# A nanobody against a rubrerythrin diiron-binding domain

An arginine stands on a helix of the target, offering a charged tip, a long aliphatic stem and a backbone open to hydrogen bonding. Around it, isoleucines and a methionine lie among acidic and basic side chains. The protein is a rubrerythrin diiron-binding domain-containing protein from an unclassified Candidatus Omnitrophota bacterium, and the binder is a nanobody.

Target sequence: MNILDHAMQIEKEGEQIYREFATASPSEELSTVFNWLADAELRHFELFRSMKDQQFPALEESPLLENVVNVFQKIKENKDHNSFKSNKGDVYKRALSIEEKMAAFYNEKAEESDDANKKEIFKKIALEEKRHQHIIENIINLVNNPEIWIKEGKFREILDFYPL

Starting nanobody: QVQLQESGGGLVQAGGSLRLSCAASGRTYIIYIMGWFRQAPGKEREFVAAVEWFMGDTYNADSVKGRFTISRDNAKNTVSLQMNSLKPEDTAVYYCAASRRESIDEEDFDYWGQGTQVTVSS

Predicted starting complex, target first:
């Protein structure tokens, strides 16, 4: 399987996992975040499909991190924090594992690439997958220990992974 | 829950080939690793081969390297084991197994098939 077909396959599977999480989530806030993550993976799929046709569209900066932080801020302001506690933290760890593997894969392919256009795209997508990792880590912390998550308020640190 | 169903076992002459398949159904997105173990009569069950479910990295026991190839079917929730250059010592019941952890240690496999017999005659 060539690299682009492989990338398209793993991005489509990533999208599907996040769609399933969104559907299964009892929280409208978390469902929204999961759907945004799924949309990001679909956008990567479409980008790789364009690359198969020798097209290299610009990868525009996404407002994903800011949007997610805004949702997390609304969750923090919601005094019913125990409603977010669930046993789904272990299920969401599957997505964290997938994001770590995707980031590592795209960094490796960037280092192996002699084509400057492909190299740049792989690097940018690897960075976006790293941002997804931080979002998912935050969600895992929230559902495992909402009281600690609210008191510490560290979810804003995910913005540190936004490019300058 | 995940259910696993093996197919493809049978009788083959030494030097021959067989292809085993294992279909996964249910909540398959929780699977990290899927693979094959085997148990010959009077012996402990042993690891044969596994594939990391998402990225497709493969692991093979030393005893089958170069002869057995594990793969994931892109279109299905299916793992296949291509067994070439079969030897009488490959005779065993082959079990498909799946793990919810990134480990190939037998004790970390949570889901098991019923097994399929592979018999290699001299």
């Amino acid at each position: 399987m060539n690299i682009l077909d492989h990338a398209m396959q793993i991005e489509k599977e990533g999208e599907q996992i996040y769609r399933e999480f969104a559907t299964a989530s009892p929280s409208e806030e978390l469902s929204t975040v999961f759907n945004w993550l799924a949309d990001a993976e679909l956008r990567h799929f479409e980008l790789f499909r364009s690359m198969k046709d020798q097209q290299f569209p610009a990868l525009e900066e996404s407002p994903l991190l800011e949007n997610v932080v805004n949702v997390f801020q609304k969750i923090k302001e919601n005094k019913d924090h125990n409603s977010f506690k669930s046993n789904k933290g272990d299920v969401y760890k599957r997505a964290l594992s997938i994001e770590e593997k995707m980031a590592a894969f795209y960094n490796e392919k960037a280092e192996e690439s002699d084509d400057a256009n492909k190299k740049e795209i792989f690097k940018k997508i690897a960075l976006e997958e790293k941002r997804h990792q931080h979002i998912i880590e935050n969600i895992i912390n929230l559902v495992n220990n909402p009281e600690i998550w609210i008191k510490e308020g560290k979810f804003r640190e995910i913005l540190d992974f936004y490019p300058l | 829950q995940v259910q696993l169903q093996e197919s493809g076992g049978g009788l083959v002459q030494a030097g021959g080939s067989l292809r085993l398949s294992c279909a996964a159904s249910g909540r398959t997105y929780i699977i990290y690793i899927m693979g094959w173990f085997r148990q010959a009569p009077g012996k402990e069950r042993e690891f044969v081969a596994a594939v990391e479910w998402f990225m497709g990295d493969t692991y093979n026991a030393d005893s089958v390297k170069g002869r057995f190839t594990i793969s994931r079917d892109n279109a299905k929730n299916t793992v296949s084991l291509q067994m070439n250059s079969l030897k009488p010592e490959d005779t065993a019941v082959y079990y498909c197994a799946a793990s919810r952890r990134e480990s190939i240690d037998e004790e970390d496999f949570d889901y098991w098939g019923q097994g399929t017999q592979v018999t290699v005659s001299s």

All structures and outcomes here come from computation, with no affinity measured. Numbering runs sequentially along each chain and follows no antibody scheme. Every substitution is in the nanobody, and each mutant is built from and compared with the working design, the best so far.

## F54L

Phe54, in CDR2, packs against the target's Ile10, Glu13, Ile98 and Met102. Here F54L lowers predicted binding sharply. The mutant has no reliable pose, so any explanation is tentative: leucine may fill this largely hydrophobic patch poorly from the present loop position. The starting design stays.

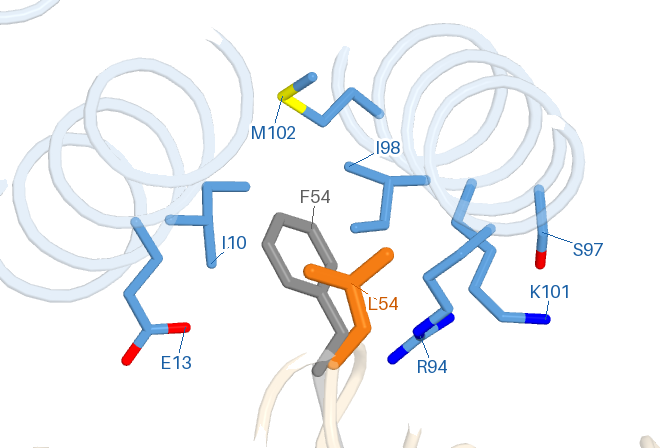
F54L is laid onto the earlier pose near Ile10, Glu13, Ile98 and Met102, with the old side chain gray, the new one orange and target residues blue. Dashes in these pictures mark polar contacts in a single prediction; some don't hold up in repeat predictions, and the text doesn't count them.

## I31V and F54Y

Ile31, in CDR1, makes a backbone hydrogen bond with target Arg94, and Phe54 occupies the patch just described. Our model estimates that the pair greatly diminishes binding. No dependable complex emerges, and both are dropped. Burying a tyrosine hydroxyl could be costly, but the two effects cannot be separated.

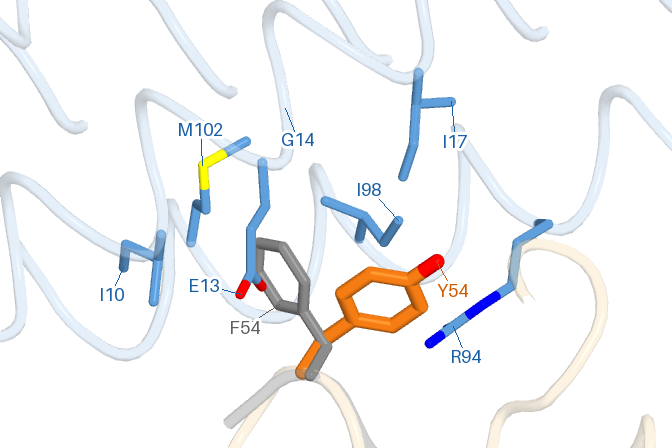
F54Y is overlaid on the earlier pose beside target Ile10, Gly14, Ile17 and Ile98.

## I31V and I33Y

Ile31 has its backbone bond to target Arg94, while Ile33, also in CDR1, has no steady contact. The pair is predicted to favor complex formation and enters the working design. Val31 keeps the bond, which needs no particular side chain, and Tyr33 finds no steady partner. In CDR3, Glu102 gains a hydrogen bond to target Ser97, suggesting an indirect benefit that neither substitution can claim alone.

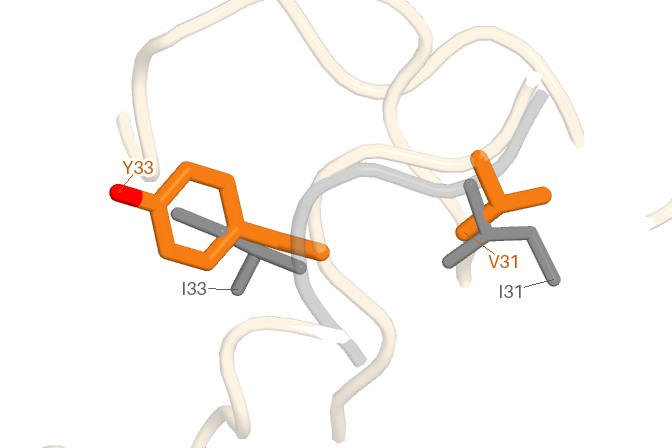
I31V and I33Y are shown, with no target residue close enough to be drawn.

## F54L alongside Val31 and Tyr33

In the updated design, Phe54 still rests on target Ile10, Glu13, Ile98 and Met102. Computationally, the binder carrying F54L binds far less favorably than the working design. Its placement is again uncertain, so the CDR1 changes apparently do not compensate, and phenylalanine remains.

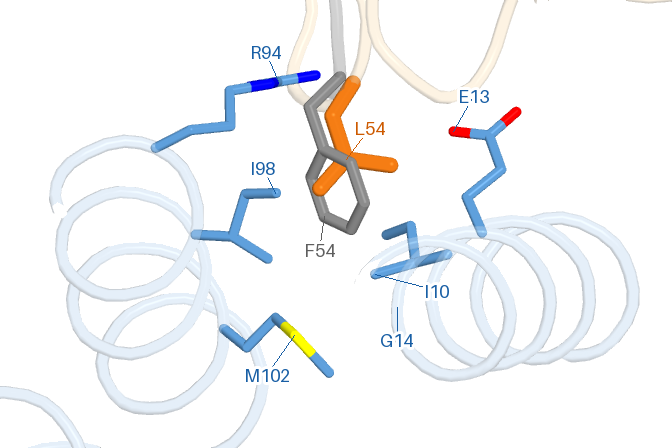
F54L is shown among target Ile10, Glu13, Ile98 and Met102.

## F54V

Valine replaces the same ring on the same patch. Here F54V lowers computed binding steeply and is discarded. No credible pose results, perhaps because a short, branched side chain cannot span the surface the ring covers.

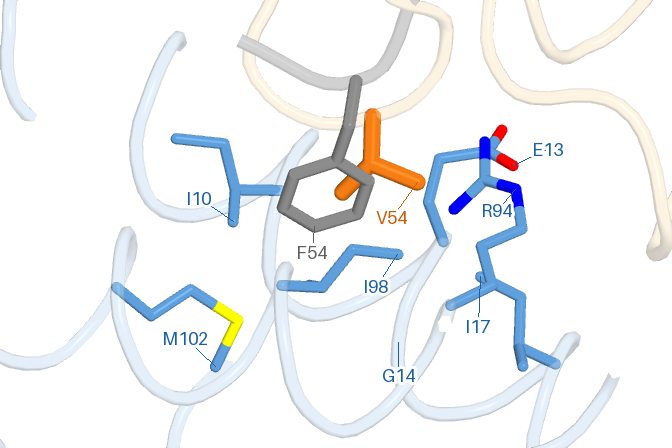
F54V is shown near target Ile10, Ile17, Ile98 and Met102.

## Y29W and F54K

Tyr29, in CDR1, leans on target Glu20 and Phe21, and Phe54 holds its usual patch. Our model estimates a large loss of binding, and neither substitution is kept. The complex cannot be placed with confidence. A lysine charge among nonpolar residues is a plausible liability, though the bulkier tryptophan may contribute.

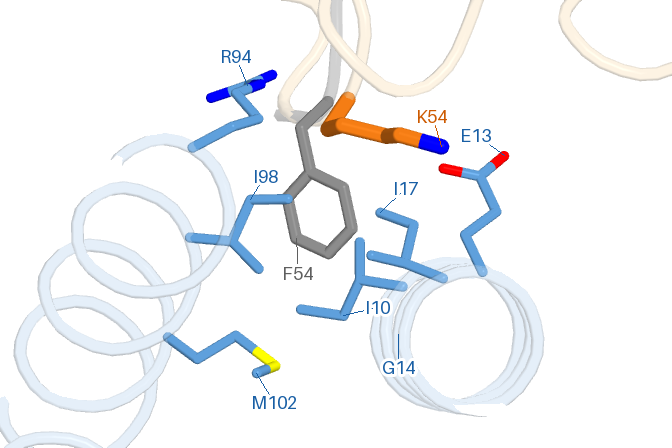
F54K is superimposed on the earlier pose near target Ile10, Glu13, Ile98 and Met102.

## W53I and F54L

Trp53, in CDR2, only grazes target Arg94, while Phe54 packs on Ile10, Glu13, Ile98 and Met102. The pair is predicted to favor complex formation strongly and is carried forward.

Ile53 packs on target Glu13, and Leu54 on Ile10, Glu13, Ile98 and Lys101. In CDR1, Ile30 now touches target Asp90, and Arg27 forms a salt bridge with it, despite approaching the like charge of target Lys88. Since F54L alone fares badly on this background, leucine's value depends on its neighbor. Removing the bulky tryptophan may let the loops settle differently, although W53I is not tested alone.

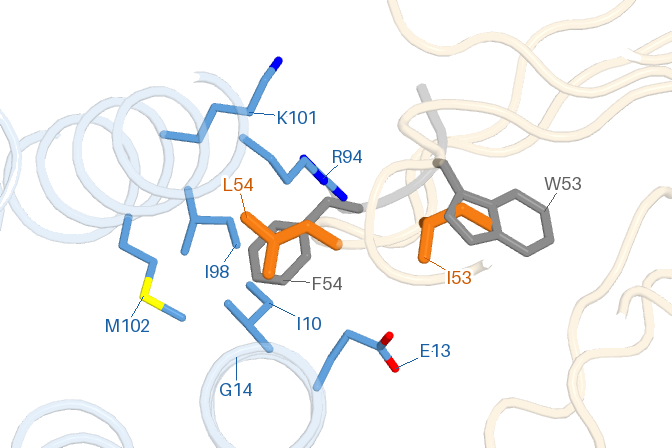
W53I and F54L are shown with target Ile10, Glu13, Arg94, Ile98 and Lys101.

## Y32F and I53W

Tyr32, in CDR1, packs on target Arg94 and Ser97, and Ile53 on Glu13. Computationally, this mutant binds far less favorably than the working design and is set aside.

Phe32 retains its packing, but Trp53 merely brushes target Arg94. The nanobody's Arg27 and framework Arg72 lose their salt bridges to target Asp90 and Glu13. A new bridge from Glu52 to target Arg94 and packing of Asn74 on target Glu13 apparently fall short of compensating. This fits a poor match between Trp53 and Leu54, though the missing hydroxyl may also matter.

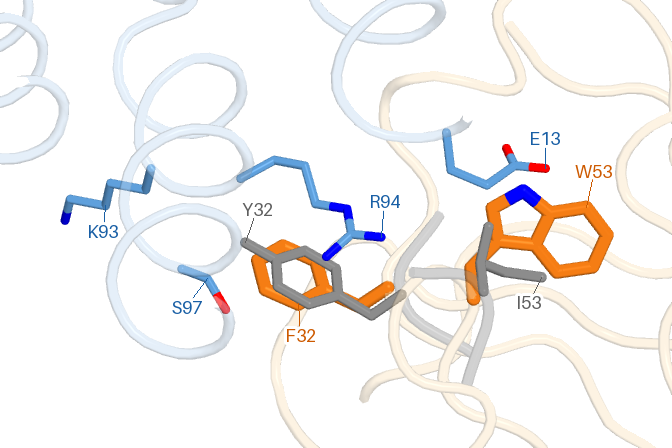
Y32F and I53W are shown with target Glu13, Lys93, Arg94 and Ser97.

## E52D

Glu52, in CDR2, both packs against target Lys101 and forms a salt bridge with it. Here E52D raises predicted binding and joins the working design. Asp52 preserves the bridge, while Tyr33 gains a hydrogen bond to the same lysine and Tyr32 gains one to the backbone of target Arg94. The shorter acid probably holds the lysine where both partners can reach it.

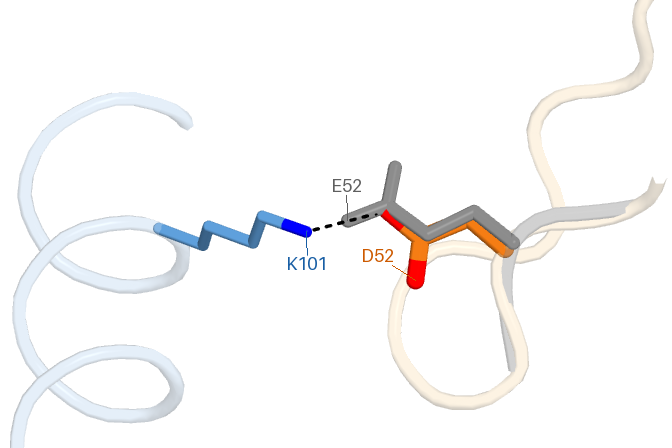
E52D is shown beside target Lys101.

## Y33V

Tyr33 now hydrogen-bonds to target Lys101. Our model estimates that Y33V greatly diminishes binding, so tyrosine stays. Val33 makes no steady contact, and Arg100 in CDR3 loses a salt bridge to target Asp90. Valine has neither the reach nor the hydroxyl to engage the lysine, which plausibly explains part of the loss.

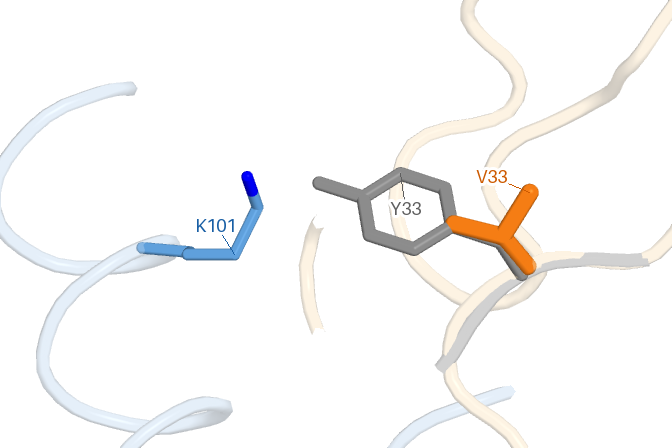
Y33V is shown beside target Lys101.

## R27Y and I30E

Arg27 bridges to target Asp90 near Lys88, and Ile30 packs on that aspartate. The pair is predicted to disfavor complex formation and is not adopted. Tyr27 has no steady partner, Glu30 packs on target Val91, and Tyr33 loses its bond to target Lys101. Removing a positive charge and adding a negative one probably both suit the aspartate's surroundings poorly.

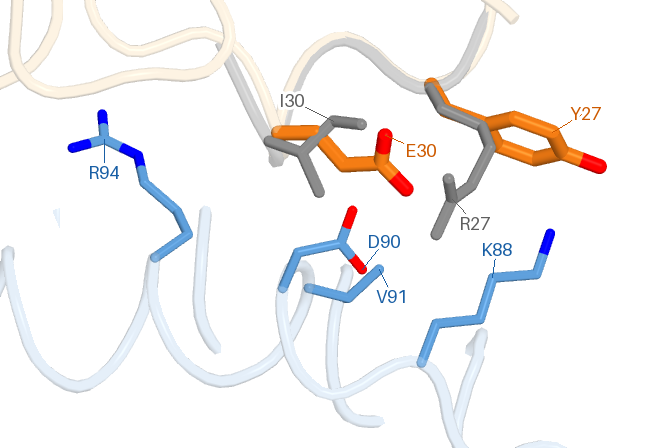
R27Y and I30E are shown with target Lys88, Asp90, Val91 and Arg94.

## L54V

Leu54 sits against target Ile10, Glu13 and Ile98. Computationally, the binder carrying L54V binds much less favorably than the working design, which keeps leucine.

Val54 touches target Glu13, Ile17 and Ile98 but no longer Ile10. Framework Asn74 gains packing and a hydrogen bond with target Glu13, while Arg72 loses its bridge there and Ile30 leaves target Asp90. Valine seems too short, with either neighbor at position 53.

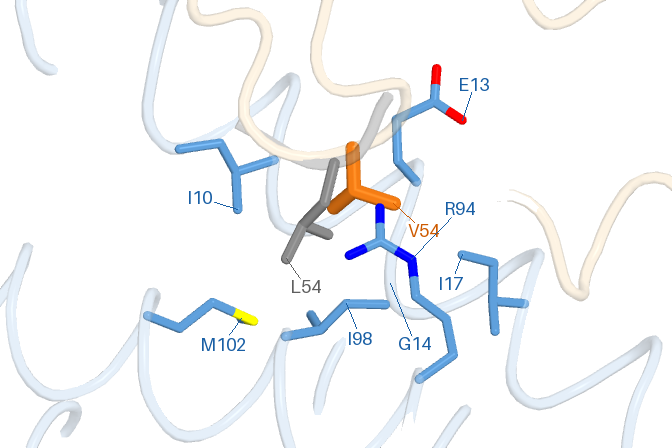
L54V is shown among target Ile10, Glu13, Ile17 and Ile98.

## R27N and Y33E

Arg27 pairs with target Asp90, and Tyr33 bonds to target Lys101. Here the two substitutions lower predicted binding markedly and are rejected. No trustworthy pose remains. Glutamate might seem a natural partner for lysine, but it could repel the nanobody's own Asp52, and the simultaneous loss of arginine obscures the cause.

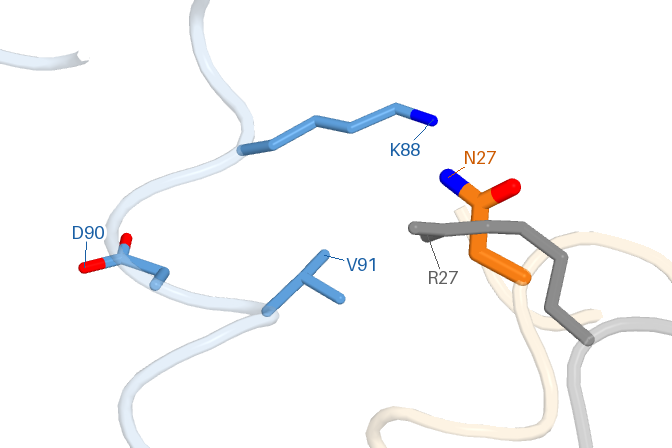
R27N is shown near target Lys88, Asp90 and Val91.

## R27Y and D57N

Arg27 has its bridge to target Asp90, whereas Asp57, in CDR2, scarcely reaches target His6. Our model estimates that the pair diminishes binding, and the working design stands. Tyr27 again lacks a steady contact, and Asn57 remains peripheral. The lost bridge is the likelier cause, as both R27Y mutants decline, though neither isolates it.

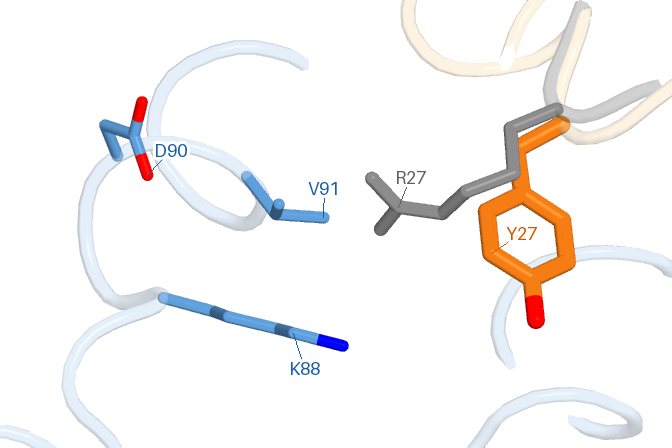
R27Y is shown near target Lys88, Asp90 and Val91.

## I30Y and Y32R

Ile30 packs on target Asp90. Tyr32 packs on target Arg94 and Ser97 and hydrogen-bonds to the backbone of Lys93 and Arg94. The pair is predicted to disfavor complex formation strongly and is left behind. Without a reliable pose, the reason is conjectural: Arg32 would face basic residues, and Tyr30 might crowd the aspartate.

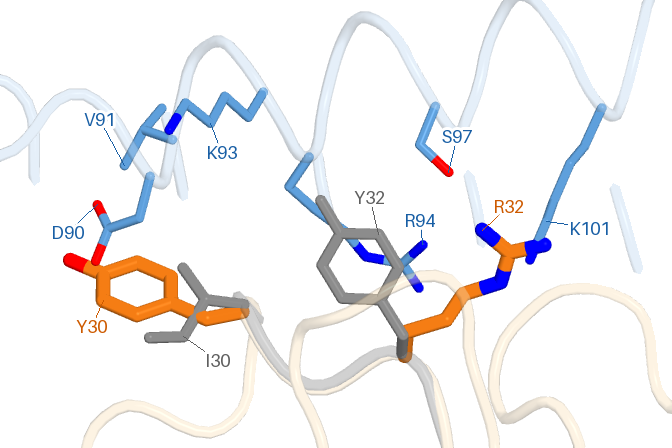
I30Y and Y32R are laid onto the earlier pose near target Asp90, Lys93, Arg94 and Ser97.

## T28R

Thr28, in CDR1, makes only glancing contact with target Glu20. Computationally, the binder carrying T28R binds far less favorably than the working design, so threonine is retained. Arg28 does form a salt bridge with that glutamate, but Arg27 loses its bridge to target Asp90 and Tyr33 its bond to target Lys101. The new pairing may pull CDR1 away from more valuable contacts.

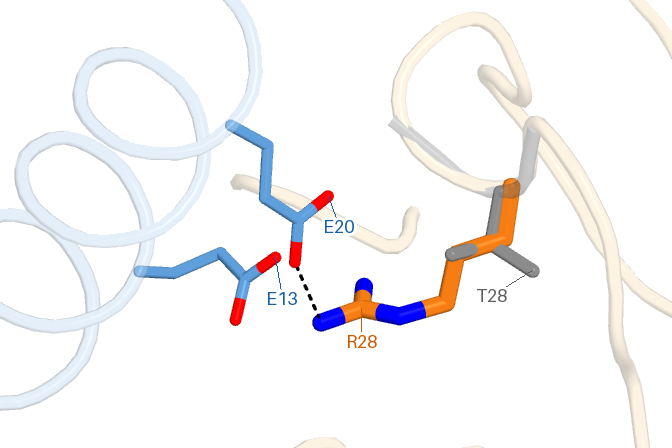
T28R is shown with target Glu13 and Glu20.

## The resulting design

The best design carries I31V, I33Y, E52D, W53I and F54L. It is predicted to bind far better than the starting nanobody, with a confidently modelled interface.

Final nanobody: QVQLQESGGGLVQAGGSLRLSCAASGRTYIVYYMGWFRQAPGKEREFVAAVDILMGDTYNADSVKGRFTISRDNAKNTVSLQMNSLKPEDTAVYYCAASRRESIDEEDFDYWGQGTQVTVSS

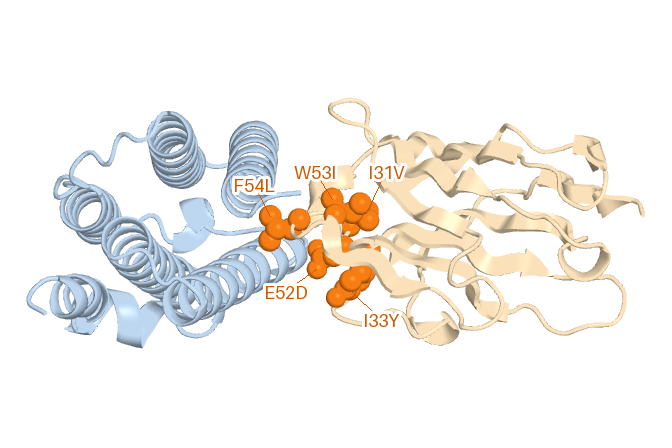
The whole final complex is shown with the target pale blue, the nanobody pale orange and the side chains that differ from the start as orange spheres.

## What the target asks of a binder

The predictions favor a hydrophobic side chain at position 54, against target Ile10 and Ile98. Leucine serves best when paired with Ile53, while phenylalanine is preferred beside Trp53. Met55, never varied, extends this packing to target Phe105, and Tyr29 covers target Glu20 and Phe21.

Around that center, they favor complementary polar groups. Target Lys101 takes the short acid Asp52, the hydroxyl of Tyr33 and the nanobody's Glu102. Target Asp90 takes Arg27 and Arg100, with Ile30 packed alongside, and target Glu13 takes Arg72. Tyr32 and the backbone of Val31 hold the region around target Arg94.

The modelled results argue against valine at 33 or 54, against Leu54 beside Trp53, and against arginine at 28, whose new salt bridge comes at the expense of established contacts. Less certainly, because these appear only in paired substitutions, they discourage a polar group at 54, a positive charge at 32 and the removal of Arg27.